Interviewer: The target is a cold-shock DNA-binding domain protein from Brevibacterium: MPVGRVKWFDQEKGFGFVTSDEGDMFLHQTALPDGVKVAPGTRLEFDVVDGRRGKQVLKARLIDAVKRNRDPKKTADMIDDVITLLEDTSAGLRQGRFPDPVFSNKVAEVLRHIADDLEG

The starting nanobody is: EVQLVESGGGLVQTGGSLRLSCTASGSISSLEGMGWYRQVPGTQYELVAGITSGRSTYYEDSVKGRFTISRDNAKNTLYLQMNSLKPEDTGMYYCAGYDELIGEPSWGQGTQVTVSS

Designer: All structures and binding outcomes here are computed predictions, not measurements.

Interviewer: Numbering each chain sequentially, binder E32 grazes target F15 and H28, binder T52 meets target W8, D10 and K13, and binder P105 meets target F26 and Q56. What's the binding outcome of E32V, T52S and P105S?

Designer: A predicted improvement, so all are kept. V32 rests against target K13 and F15. S52 hydrogen-bonds to target D10, and S105 keeps target F26 while making a backbone hydrogen bond with Q56. Better fit and polar pairing may both help, though no replacement is isolated.

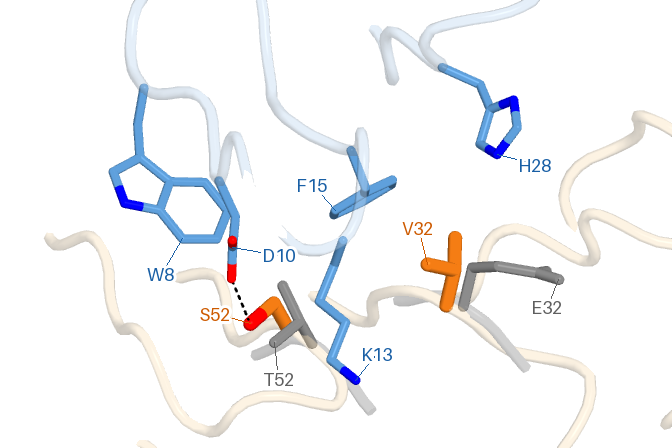
T52S and E32V near target W8, D10, K13, F15 and H28, with old side chains gray, new ones orange and target residues blue. Only one of the repeated predictions is pictured each time, with dashes for its possible hydrogen bonds; the description keeps to bonds found in a majority of the models.

Interviewer: Binder G97 brushes target F26, E100 hydrogen-bonds to target H28, and S105 meets target F26 and Q56. Do G97I, E100Q and S105L reduce binding?

Designer: Yes, sharply, in the prediction. No reliable complex emerges, so crowding near target F26 is only a guess.

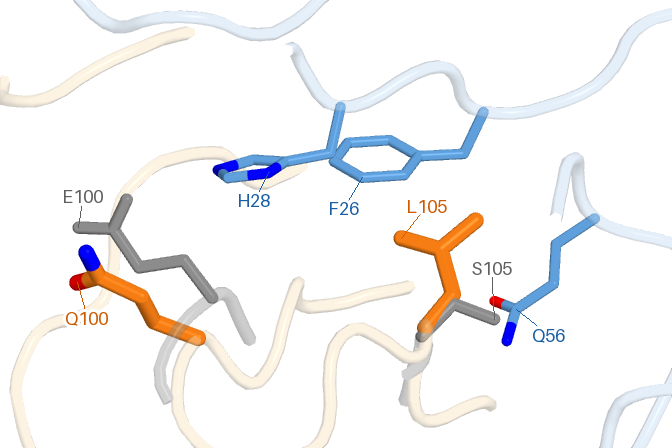
S105L and E100Q near target F26, H28 and Q56.

Interviewer: Binder Y98 lies against target F15, F26 and H28, while binder G103 has no consistent partner. Do Y98L and G103V reduce affinity?

Designer: No, they raise predicted affinity, and this becomes the running best. L98 keeps the same partners. V103 reaches target H28, which binder E100 releases, and makes a backbone hydrogen bond with target Q56. Aliphatic side chains may fit these rings more comfortably.

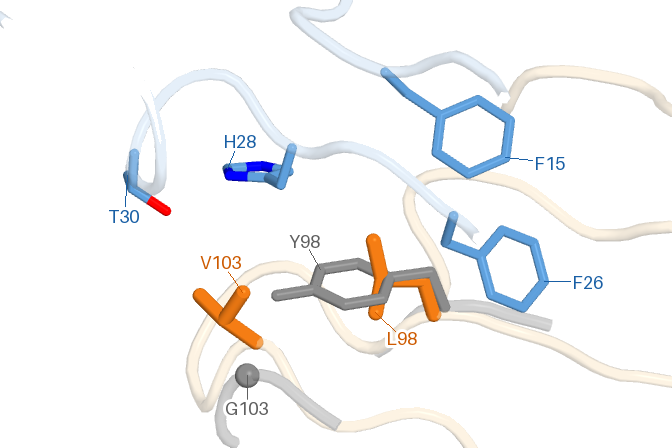
Y98L and G103V near target F15, F26, H28 and T30.

Interviewer: Binder S52 engages target D10 and K13, T57 skims target W8, and S105 meets target F26 and Q56. What comes of S52L, T57L and S105R?

Designer: A large predicted reduction, with no trustworthy placement. Replacing both small hydrogen-bonding serines with bulkier residues is a plausible cause.

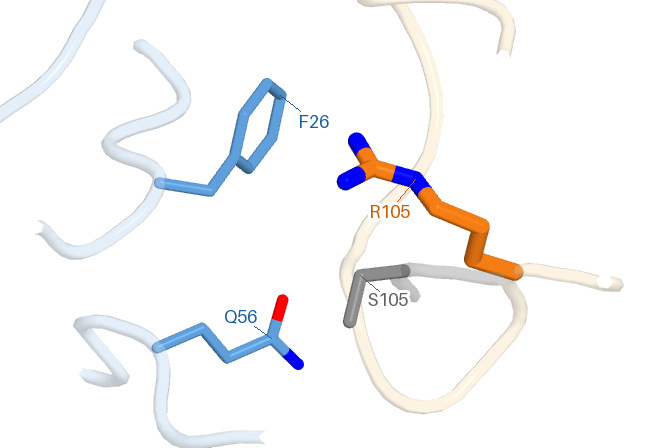
S105R near target F26 and Q56.

Interviewer: Binder G35 grazes target F17 and F26, V103 meets target H28 and Q56, and E104 brushes that Q56. Do G35S, V103K and E104F reduce binding?

Designer: Yes, modelled binding falls steeply. S35 presses against both phenylalanines, K103 meets target H28 and T30 without the Q56 bond, and F104 stays peripheral. Binder Y45 loses its backbone pairing with target D24, suggesting the nanobody sits differently.

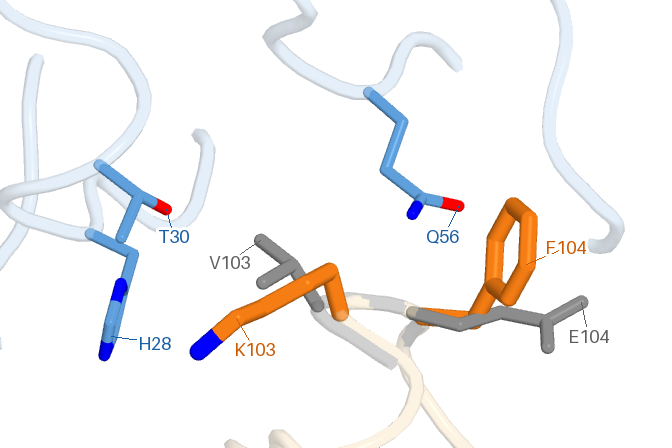
V103K and E104F near target H28, T30 and Q56.

Interviewer: Binder S56 rests against target W8, and E104 skims target Q56. Do S56Y and E104S lower affinity?

Designer: Yes, expected affinity drops greatly. Tyrosine may be awkward beside the target's tryptophan, but the complex is too uncertain to show it.

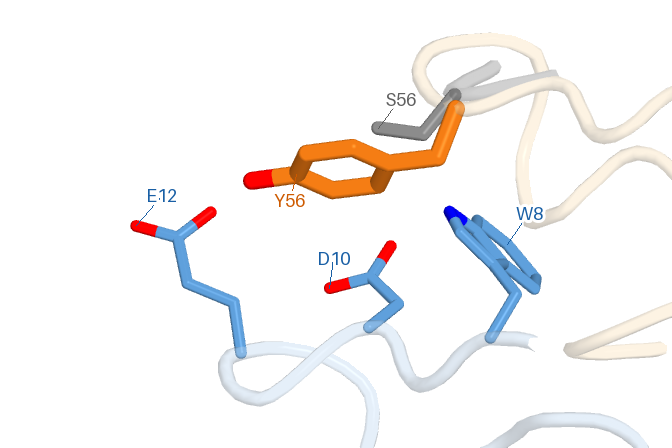
S56Y, laid onto the earlier design's pose, near target W8, D10 and E12.

Interviewer: Binder G54 grazes target K13, and L98 meets target F15, F26 and H28. What's the outcome of G54S with L98F?

Designer: A large reduction in computed binding. S54 hydrogen-bonds to target D10 and meets K13, and F98 keeps leucine's partners. However, binder V32 loses target H28 and binder Y37 loses target F17, so the rigid ring may displace its neighbours.

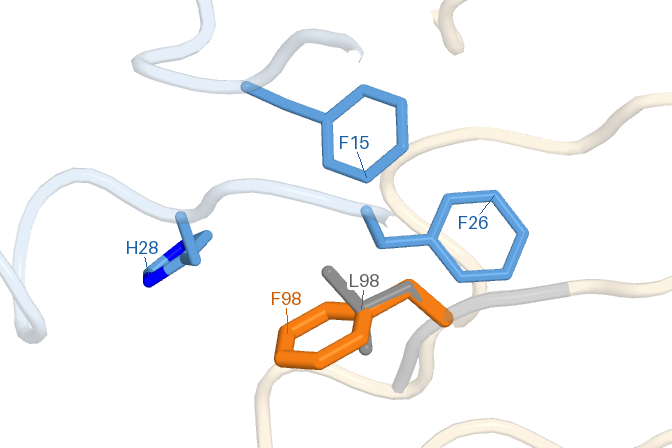
L98F near target F15, F26 and H28, with the old binder laid onto the new pose.

Interviewer: Binder V103 and S105 touch target H28 and F26 respectively, and both bond to target Q56. Does reverting them, V103G and S105P, reduce binding?

Designer: Yes, it reduces predicted binding. G103 only brushes target Q56, while P105 touches target F26 and Q56 without hydrogen bonding. The lost bonds and valine packing probably matter.

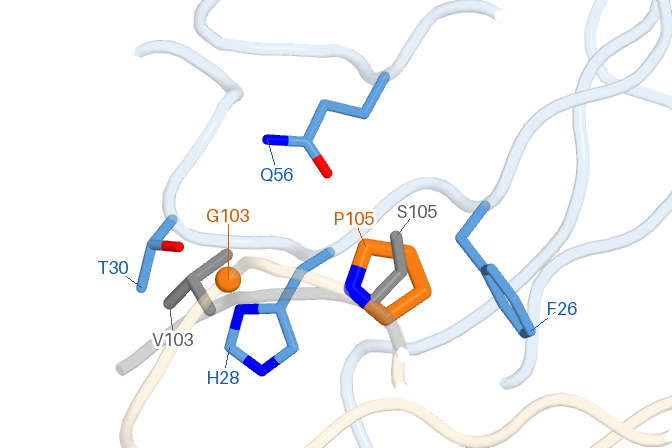
S105P and V103G near target F26, H28, T30 and Q56.

Interviewer: Binder A96 sits against target F26, and V103 meets target H28 and Q56. Do A96I and V103G reduce affinity?

Designer: Yes, modelled affinity is far lower. I96 meets target F17 instead, G103 makes only faint contact, and binder Y37 loses target F26 while bonding to the backbone of target D24. Isoleucine may be too large here, compounding the loss of valine.

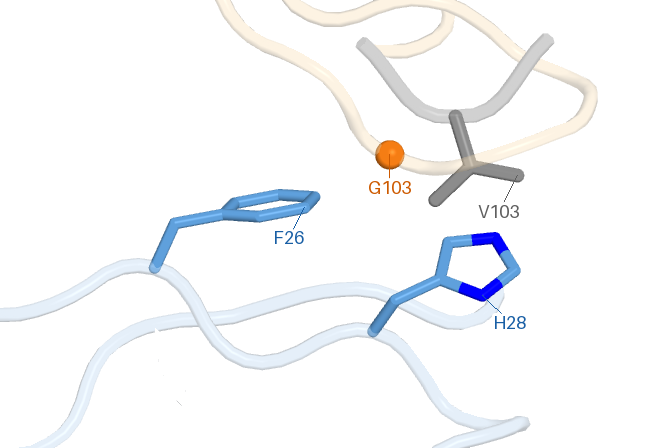
V103G near target F26 and H28, with the old binder laid onto the new pose.

Interviewer: Binder G35 skims target F17 and F26, S56 meets target W8, and V103 meets target H28 and Q56. What results from G35F, S56E and V103T?

Designer: A severe predicted reduction, without a dependable structure. Phenylalanine may not fit beneath the target's rings, and glutamate may repel target D10.

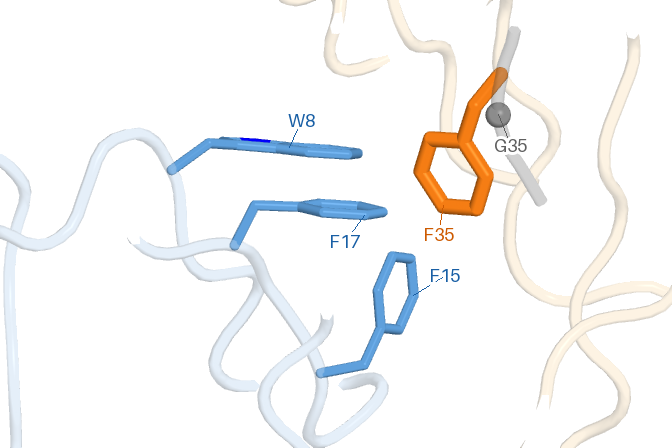
G35F near target W8, F15 and F17.

Interviewer: Binder G54 brushes target K13, while S56 and, faintly, T57 touch target W8. Do G54Q, S56K and T57W reduce binding?

Designer: No, predicted binding holds, and the running best stays. K56 keeps target W8 and forms salt bridges with D10 and E12, while Q54 and W57 contribute little contact. Binder V103 loses its bond to target Q56 and binder V32 loses target H28, perhaps offsetting the charge pairing.

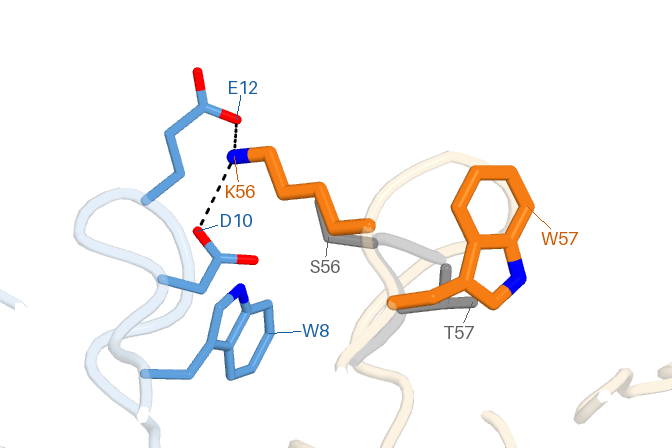
S56K and T57W near target W8, D10 and E12.

Interviewer: Binder V32 touches target K13, F15 and H28, and G54 grazes that K13. Do V32I and G54S lower affinity?

Designer: Yes, they lower computed affinity. S54 bonds to target D10 and meets K13, but binder I32 and S52 both lose that lysine, and S105 loses a hydrogen bond to target Q56. The extra carbon at 32 may disturb the fit.

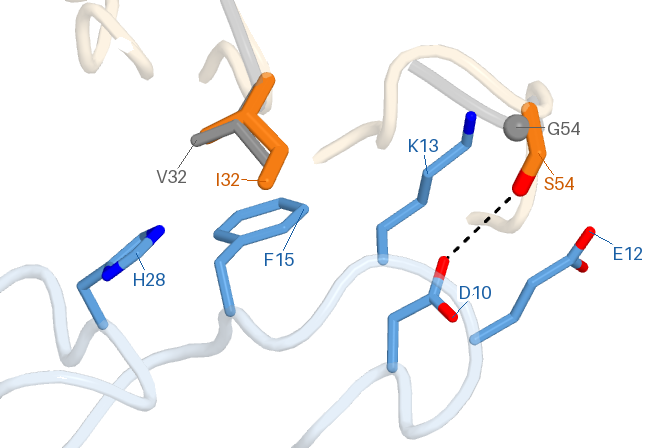
V32I and G54S near target D10, K13, F15 and H28, with the old binder laid onto the new pose.

Interviewer: Binder G33 skims target F15 and F26, and S105 engages target F26 and Q56. What's the outcome of G33I with S105F?

Designer: A large predicted loss, leaving the binder's placement unresolved. Both add bulk near target F26, where room is probably scarce.

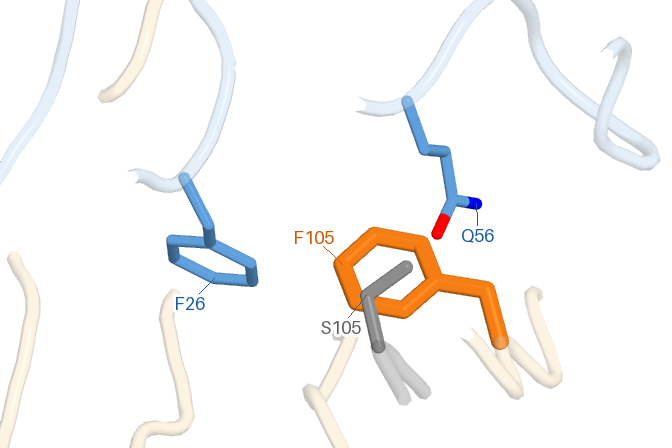
S105F near target F26 and Q56.

Interviewer: Binder G35 brushes target F17 and F26, and L98 meets target F15, F26 and H28. Do G35A and L98Q reduce binding?

Designer: Yes, modelled binding weakens. A35 contacts target F17 and F26 more closely, but binder Y37 loses that F17, and Q98 loses target H28. Even a methyl may intrude at 35, and a polar amide may suit the aromatic patch less than leucine.

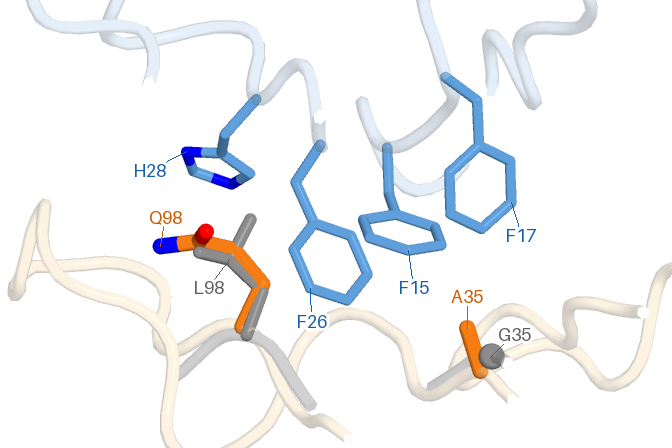
L98Q and G35A near target F15, F17, F26 and H28.

Interviewer: Binder S52 bonds to target D10 and touches K13, which binder G54 also grazes. Do S52T and G54S reduce affinity?

Designer: Yes, predicted affinity falls a long way, although both new residues hydrogen-bond to target D10. T52 also reaches target W8, which binder S56 loses. Threonine's methyl may shift the loop, so the bond alone seems insufficient.

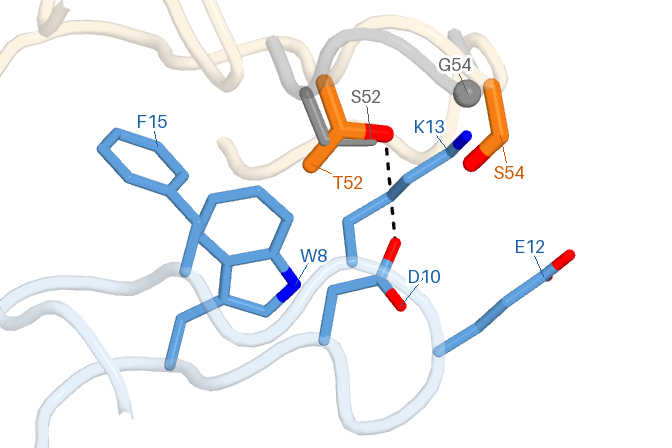
S52T and G54S near target W8, D10, E12, K13 and F15.

Interviewer: Neither binder L31 nor R55 touches the target consistently. What's the outcome of L31F with R55G?

Designer: A predicted improvement, giving a new running best. Neither new residue makes lasting contact, and binder V32 loses target H28, so the contacts don't explain the gain.

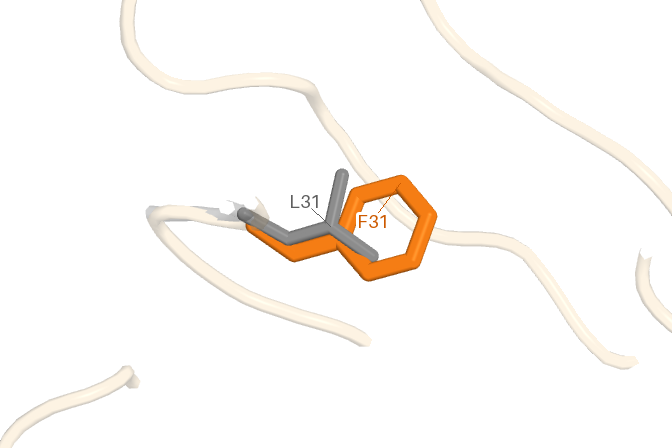
L31F, with no target residue close enough to be drawn.

Interviewer: Binder G54 skims target K13, and binder L101 has no regular partner. Do G54S and L101E reduce binding?

Designer: No, computed binding holds, and neither is kept. S54 again bonds to target D10 and meets K13, while E101 stays clear. G54S therefore looks roughly neutral, which casts suspicion on its earlier companions, L98F, V32I and S52T.

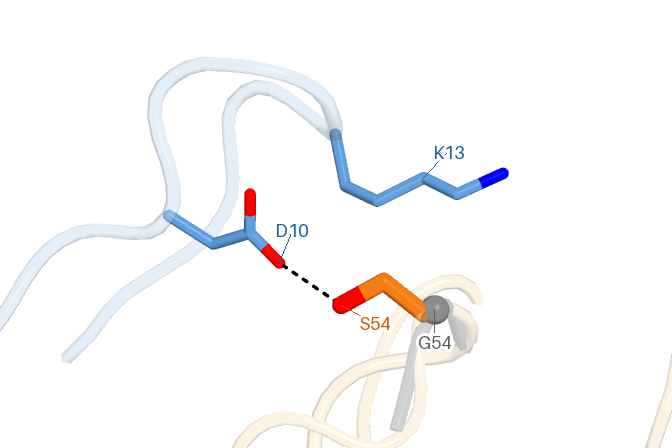
G54S near target D10 and K13.

Interviewer: Binder M34 and G35 graze target F17 and F26, M34 also brushes target F15, and binder Y58 lies against target K7 and W8. Do M34L, G35L and Y58W reduce affinity?

Designer: Yes, expected affinity drops heavily, and no credible complex emerges. Every variant enlarging binder G35 fares worse, suggesting tight space, though each carries other replacements.

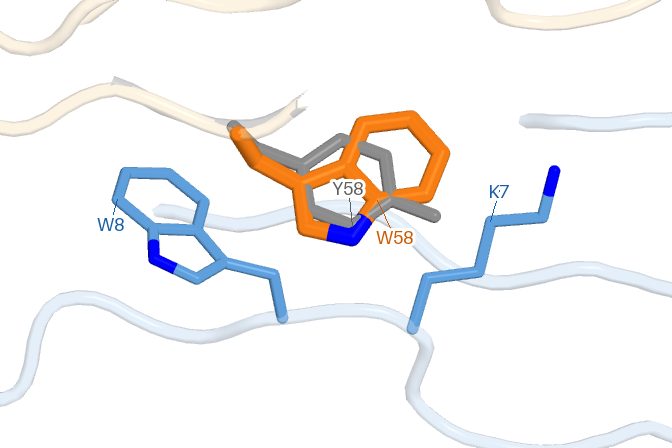
Y58W, laid onto the earlier design's pose, near target K7 and W8.

Interviewer: Which design is best overall?

Designer: The one carrying L31F, E32V, T52S, R55G, Y98L, G103V and P105S. It is predicted to bind far better than the start, with moderate confidence in its interface: EVQLVESGGGLVQTGGSLRLSCTASGSISSFVGMGWYRQVPGTQYELVAGISSGGSTYYEDSVKGRFTISRDNAKNTLYLQMNSLKPEDTGMYYCAGLDELIVESSWGQGTQVTVSS

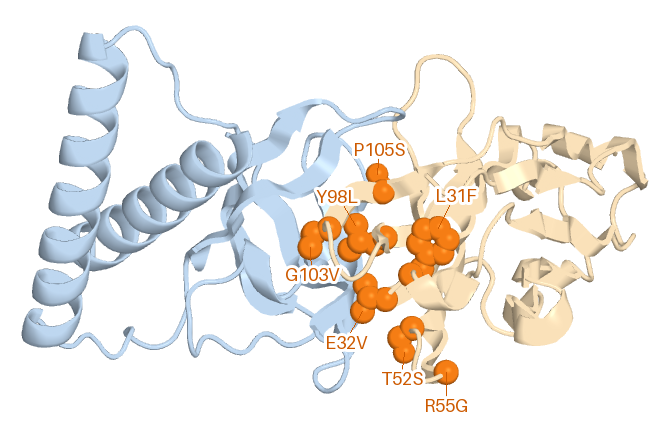
The final complex, with the target pale blue, the binder pale orange and side chains that differ from the start as orange spheres.

Interviewer: What does this target want from a binder?

Designer: The predictions favor modest aliphatic side chains at binder 32, 96, 98 and 103 against target F15, F26 and H28. They also favor serines at binder 52 and 105, hydrogen-bonding to target D10 and Q56 respectively, with V103 adding a backbone bond to that Q56.

The unchanged framework carries much of the modelled interface. Binder Y37 and L47 cover target F17, Y45 pairs backbones with target D24, Y94 and W107 meet target R53, and E60 forms a salt bridge with target K7. In CDR2, binder S56 and Y58 rest against target W8.

Although the replacements come in groups, the predictions favor keeping binder glycines 33, 35 and 97, and avoiding extra bulk at 32, 52, 96 and 105 or an aromatic or polar residue at 98. Added hydrogen bonds and salt bridges around target D10 bring no evident predicted gain, so close, uncrowded packing appears to be the priority.